A methionine on one of the target's helices lies at the heart of this site, touched by side chains from two loops of the starting nanobody. The target is an ImmA/IrrE family metallo-endopeptidase from Micrococcaceae.

Target sequence: MTGPPSGLQRNTPKTYRRTRPDMYNPFTHAEALGLRVVLKDPGHGDDGWYDHQNRTIWLRPGMTYRAQRSTLAHEIVHHQYGDEPTHDPVWHAKREARCNRIAAHRLLKDVDPNDTAGITDMAEWCRIYDVLPWVITTHLERQASVA

Starting nanobody: QVQLVESGGGPVEAGGSLRLSCAASGRTSGISQMAWFRQAPGKEREFLSVLLWKYNLTSIADSVKGRFTMSRDPAKITVYLQMNGLKPEDTAVYYCAAGSRRSPNLGEDPSDYDDWGQGTQVTVSS

Predicted starting complex, target first:
Amino acid sequence: MTGPPSGLQRNTPKTYRRTRPDMYNPFTHAEALGLRVVLKDPGHGDDGWYDHQNRTIWLRPGMTYRAQRSTLAHEIVHHQYGDEPTHDPVWHAKREARCNRIAAHRLLKDVDPNDTAGITDMAEWCRIYDVLPWVITTHLERQASVA
Amino acid sequence: QVQLVESGGGPVEAGGSLRLSCAASGRTSGISQMAWFRQAPGKEREFLSVLLWKYNLTSIADSVKGRFTMSRDPAKITVYLQMNGLKPEDTAVYYCAAGSRRSPNLGEDPSDYDDWGQGTQVTVSS
């Protein structure tokens, strides 16, 4: 079965955080693009996978909302660039970096940097912005390059 | 080239504390992240913590969260690892690492780091 069981798509209201209206929502974005998003294990320890052939994004079951949000944002970029499987590890690494950069920008472009002022704990930044650590590190790399 | 010198290791009884230091010298202007790893005999090098220098932002591995804390002295290019509640299982050589990489991952892989210290032995007796 490639799609999630219908019961698994329902989050309990108290454990599922809705993306704030003023922040990028990759679930709404995927819907607007006509993409299917299913809870299915990509294998190999991966959190997500874009199935180009079926226009479907797989998210590993059991992830937190911030992991789903971060992972889905990454996989949407694969869709938008028409990425297909490749055996070239250099090309693969370049595409992953591009997808991370674009996803991190979308996820964080509208956040208030004052919300994390003076905070030195990565876990707290992730809680506040509701993203995985790779989103934060990608964002910080981009800002350092501009400077 | 960056030179990294760890200090502060040694024998300690179970339940005790140690503070490790790692001082960087040489061409340090390119350092963007510094990390602590450890390696017990016969095991792979284990990630413990990373500090993103420019932002003073740290992340601690789950296995030691609540017991280990990483910090820095910005006046010197120096990082610290405060280790509390030490257990015999913490016995290992502790390594400091520095890198200029801009990896989207949290820098948990040893290959993310360009320069390494020689290590300092921590031995926790019961």

All structures and binding effects here are computed, and none has been tested experimentally. Residues are numbered sequentially along each chain, not by an antibody scheme.

That methionine, Met122, meets the nanobody's CDR2 and CDR3 loops. Each round makes one substitution in the current lead, the best nanobody so far.

What does p.Tyr55Leu do? In CDR2, Tyr55 rests against the target's Leu140 and hydrogen-bonds to its backbone.

Prediction: Binding is about unchanged, and the starting design remains the lead. Leucine keeps the Leu140 contact without the hydrogen bond, which suggests that the bond adds little.

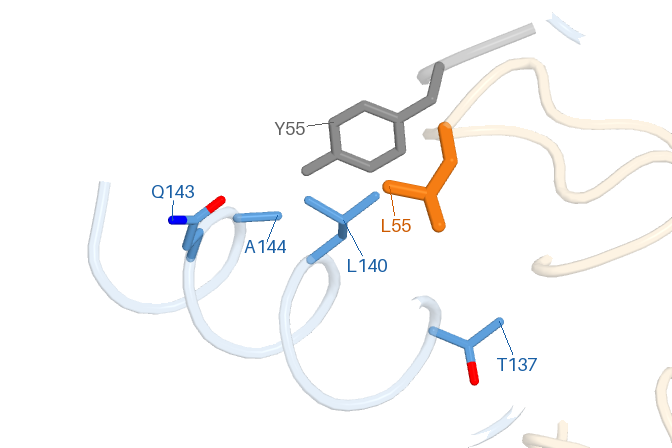
The p.Tyr55Leu substitution, with the old side chain in gray, the new one in orange, and target residues including Leu140 in blue. Here and below, any dashes link polar atoms that lie close in one sampled model; only those that persist from model to model count as bonds in the text.

How does p.Leu57Ser fare? Leu57, also in CDR2, nestles against the target's Thr120, Met122 and Trp125.

Prediction: The variant is predicted to bind much more weakly and is dropped. It has no reliable modeled placement, but a small, polar serine would probably leave this largely hydrophobic patch uncovered.

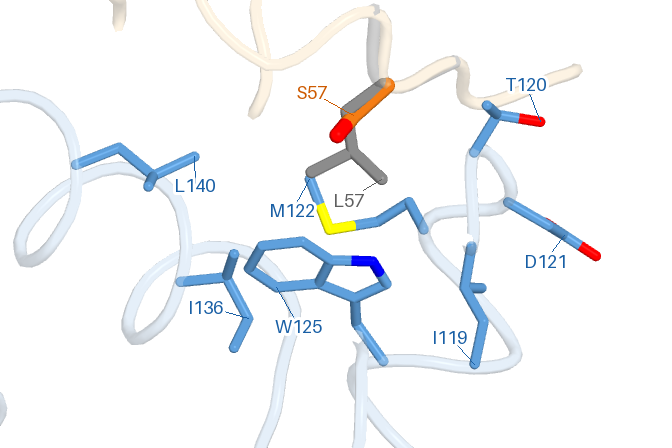
The p.Leu57Ser variant overlaid on the lead's pose, near target Thr120, Met122 and Trp125.

What about p.Tyr55Phe? This removes the hydroxyl through which Tyr55 bonds to the backbone of target Leu140.

Prediction: This design is predicted to bind more tightly and becomes the current lead. Phe55 still lies against Leu140. A ring may cover that nonpolar surface better than leucine does, while tyrosine's hydroxyl may cost more to strip of water than its bond repays.

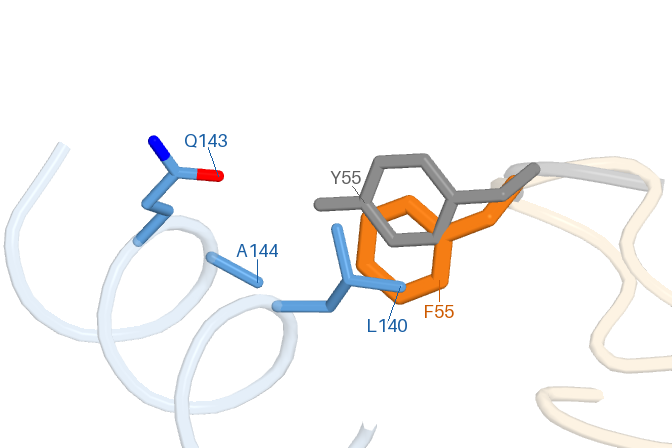
The p.Tyr55Phe substitution beside target Leu140, Gln143 and Ala144.

What follows from p.Leu57Trp? It puts the largest side chain where leucine meets target Thr120, Met122 and Trp125.

Prediction: Leu57 stays, as the variant is predicted to bind far more weakly. No dependable bound arrangement emerges. Tryptophan is hydrophobic too, so its bulk and shape are the likely problem.

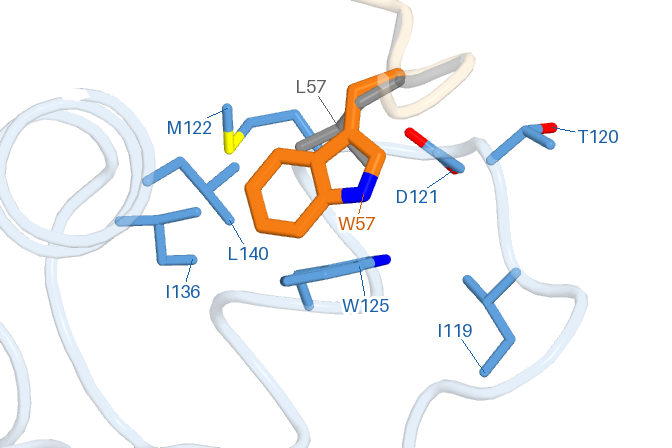
The p.Leu57Trp variant superimposed on the lead's pose, with target Thr120, Met122 and Trp125.

How does p.Ser59Asp affect binding? In the current lead, Ser59 of CDR2 only grazes target Met122.

Prediction: The nanobody is predicted to bind much more weakly, so serine is kept. The variant's position on the target is uncertain. One plausible cause is the cost of shielding a negative charge from water beside a nonpolar methionine.

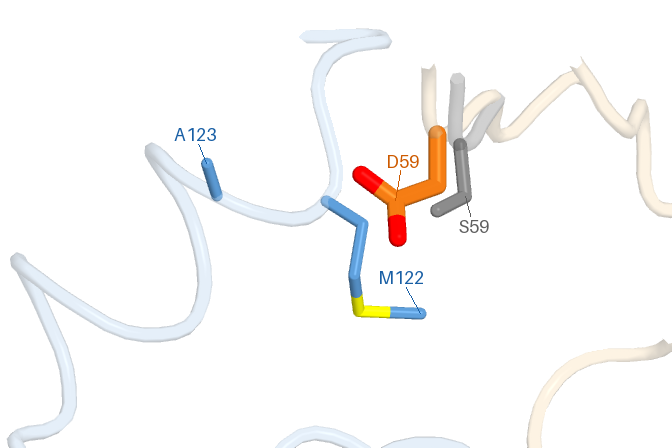
The p.Ser59Asp substitution near target Met122 and Ala123.

What happens with p.Phe55Trp, which enlarges the ring resting on target Leu140?

Prediction: Binding is expected to stay about level, and Phe55 remains. Tryptophan touches both Leu140 and Glu141 on the target. The position seems to have room for a larger ring without rewarding it.

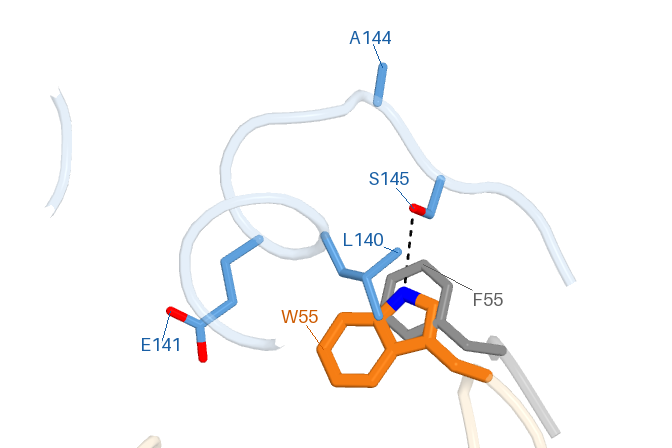
The p.Phe55Trp substitution with target Leu140, Glu141 and Ala144.

What is the effect of p.Thr58Ile? In CDR2, Thr58 forms backbone-to-backbone hydrogen bonds with target Thr120 and Met122, and its hydroxyl bonds to the Thr120 backbone.

Prediction: There is little change in computed binding, and the lead stands. Isoleucine keeps the backbone bonds and loses the hydroxyl's, while the nanobody's Ser59 settles against Met122. The main chain probably does most of the work here.

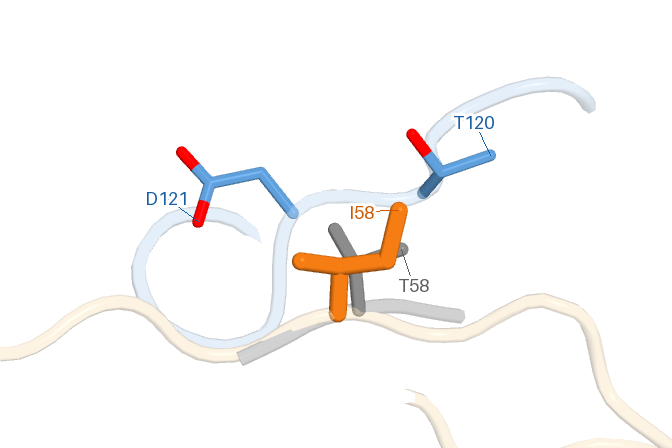
The p.Thr58Ile substitution next to target Thr120 and Asp121.

What comes of p.Leu57Gln? An amide replaces the hydrocarbon that contacts target Thr120, Met122 and Trp125.

Prediction: With glutamine, the design is predicted to bind far more weakly and is set aside. It cannot be placed with confidence. Since glutamine is fairly close to leucine in size, its polarity is a likely culprit.

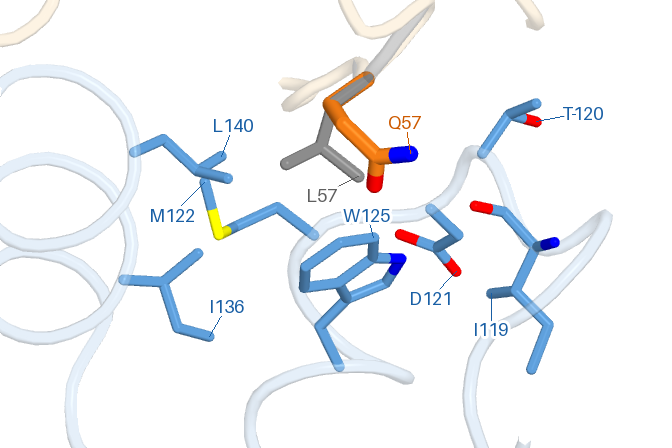
The p.Leu57Gln variant laid over the lead's pose, beside target Thr120, Met122 and Trp125.

How does p.Leu52Ile play out? Leu52 in CDR2 makes only glancing contact with target Thr137.

Prediction: The variant is predicted to bind more weakly, and leucine stays. Isoleucine brushes Thr137 just as lightly, so the contacts do not explain the loss. Branching nearer the backbone might disturb the loop's own packing.

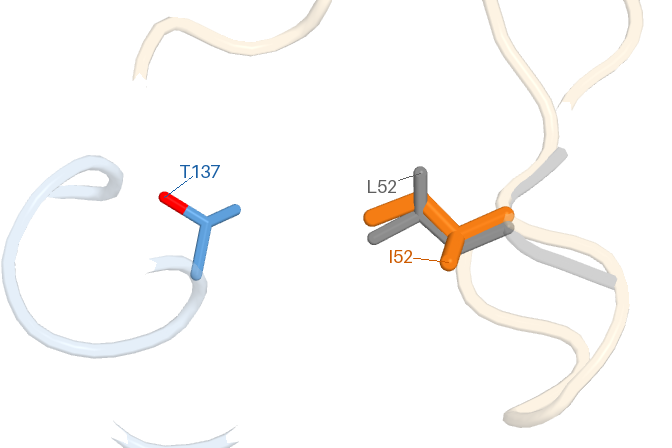
The p.Leu52Ile substitution near target Thr137.

What does p.Leu57Tyr bring? A phenol ring takes leucine's place against target Thr120, Met122 and Trp125.

Prediction: It is predicted to bind much more weakly, leaving the lead as it is. The modeled complex is too uncertain to read contacts from. Like tryptophan, tyrosine is probably too long and flat for this spot.

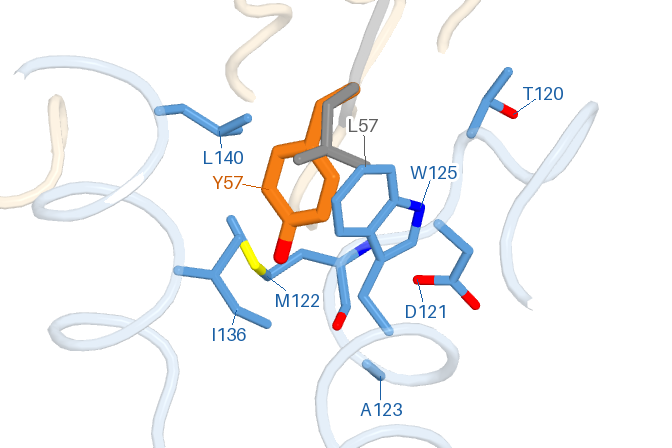
The p.Leu57Tyr variant overlaid on the lead's pose, among target Thr120, Met122 and Trp125.

And p.Thr58Ser? This removes a methyl group from the threonine that hydrogen-bonds to the target backbone at Thr120 and Met122.

Prediction: The serine version is predicted to bind more tightly and takes over as the current lead, with Phe55 retained. The same hydrogen bonds persist, including the hydroxyl's, so contacts alone do not account for the gain. Perhaps the smaller side chain lets the backbones pair more comfortably.

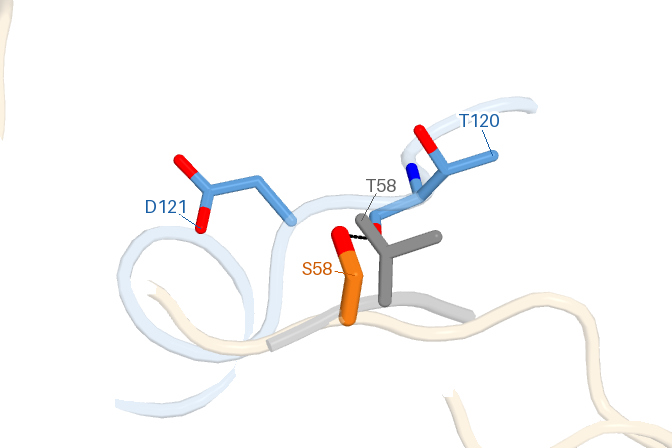
The p.Thr58Ser substitution beside target Thr120 and Asp121.

What changes with p.Asn56Gly? Asn56, in CDR2, only skims target Thr120.

Prediction: The design is predicted to bind far more weakly, so Asn56 is retained. Glycine still skims Thr120, but target Glu141 loses its contact with the nanobody's Phe55 and its salt bridge to Arg101, touching Arg102 instead. Glycine's flexibility may loosen the turn that positions Phe55 and Leu57.

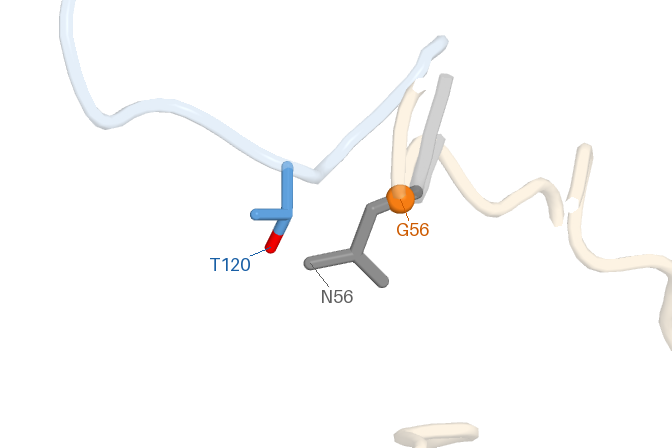
The p.Asn56Gly substitution near target Thr120.

How does p.Leu57Ile compare? In the current lead, Leu57 contacts target Thr120, Asp121, Met122 and Trp125.

Prediction: Even this isomer is predicted to bind more weakly and is not kept. Isoleucine holds Met122 and Trp125 but lets go of Thr120 and Asp121. Elsewhere, the nanobody's Lys54 and Phe55 reach target Ala144, its Arg102 replaces Arg101 in the salt bridge to Glu141, and its Pro104 leaves target Trp134. Leucine's exact shape appears to matter along with its hydrophobicity.

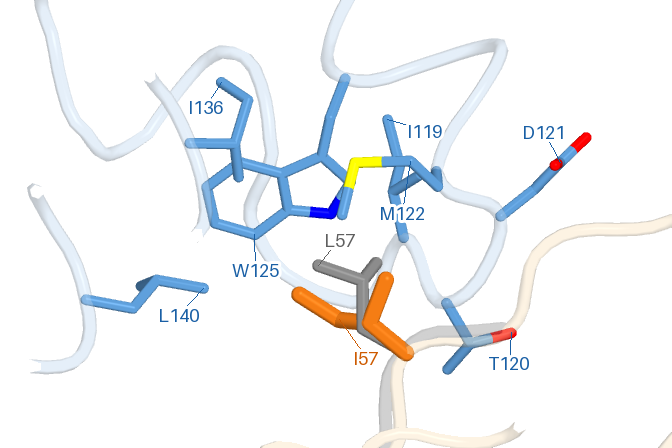
The p.Leu57Ile substitution with target Thr120, Asp121, Met122 and Trp125.

What results from p.Leu52Met? Leu52 now lightly brushes both Met122 and Thr137 of the target.

Prediction: The methionine variant is predicted to bind much more weakly, and the lead is unchanged. Met52 presses on both residues, but the nanobody's Pro104 loses its contact with target Trp134 and its backbone hydrogen bond to Thr137. Arg102 again replaces Arg101 against target Glu141. The longer side chain may win its contacts by displacing CDR3.

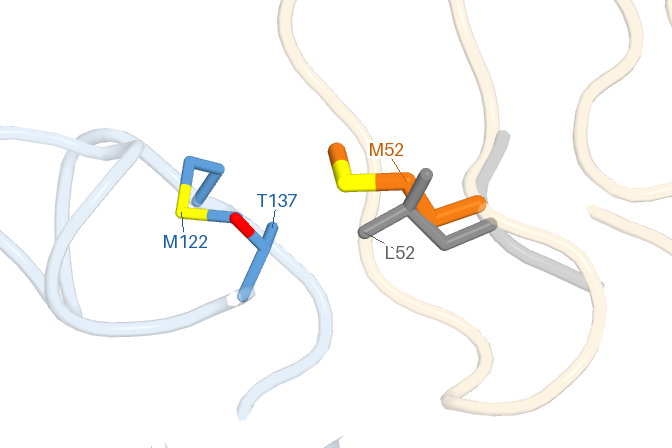
The p.Leu52Met substitution beside target Met122 and Thr137.

What does p.Gly107Met do? Gly107 sits in CDR3 and has no consistent contact with the target.

Prediction: This variant is predicted to bind more tightly and becomes the current lead. Met107 has no lasting target contact either, and the nanobody's Arg101 loses its salt bridge to Glu141, so the contacts leave the gain unexplained. Replacing glycine might steady the loop carrying Pro104 and Leu106.

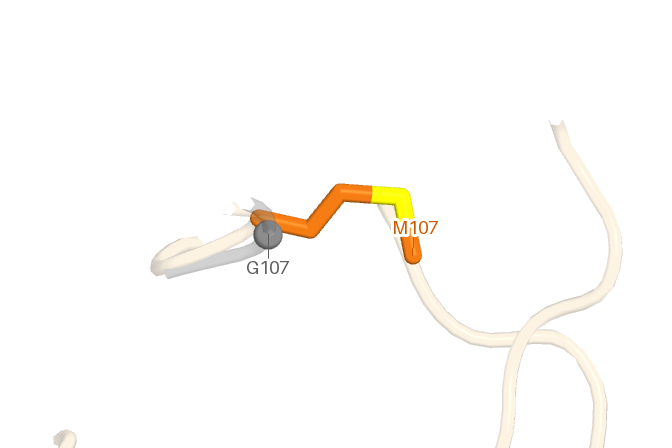
The p.Gly107Met substitution, with no target residue near enough to be drawn.

The best design overall carries p.Tyr55Phe/p.Thr58Ser/p.Gly107Met. It is predicted to bind much more tightly than the starting nanobody, and its interface is modeled with confidence.

Final nanobody: QVQLVESGGGPVEAGGSLRLSCAASGRTSGISQMAWFRQAPGKEREFLSVLLWKFNLSSIADSVKGRFTMSRDPAKITVYLQMNGLKPEDTAVYYCAAGSRRSPNLMEDPSDYDDWGQGTQVTVSS

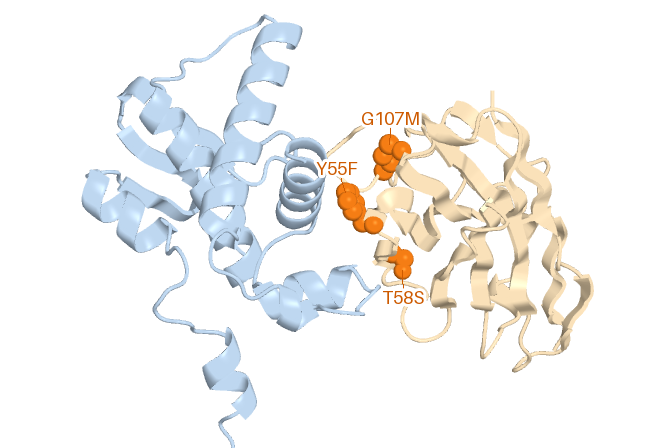
The whole final complex, with the target in pale blue, the nanobody in pale orange, and the substituted side chains as orange spheres.

Against this target, the predictions favor closely fitted hydrophobic side chains around a short stretch of paired backbone. Binder position 57 calls for leucine against target Thr120, Met122 and Trp125. Position 58 pairs its backbone with Thr120 and Met122, and does best with serine among the residues tried. At 55, phenylalanine covers target Leu140, with tryptophan about as good.

In CDR3, Pro104 rests on target Trp134 and hydrogen-bonds to Thr137, Leu106 covers Met122 and Pro133, and Arg102 forms a salt bridge with Glu141, although no substitution tests these three directly. Methionine is favored over glycine at 107, apparently for indirect reasons.

The predictions argue against polar, aromatic or beta-branched replacements at 57, aspartate at 59, glycine at 56, and isoleucine or methionine at 52. Those last three positions hardly touch the target, so a light contact is no guarantee that a residue is free to change.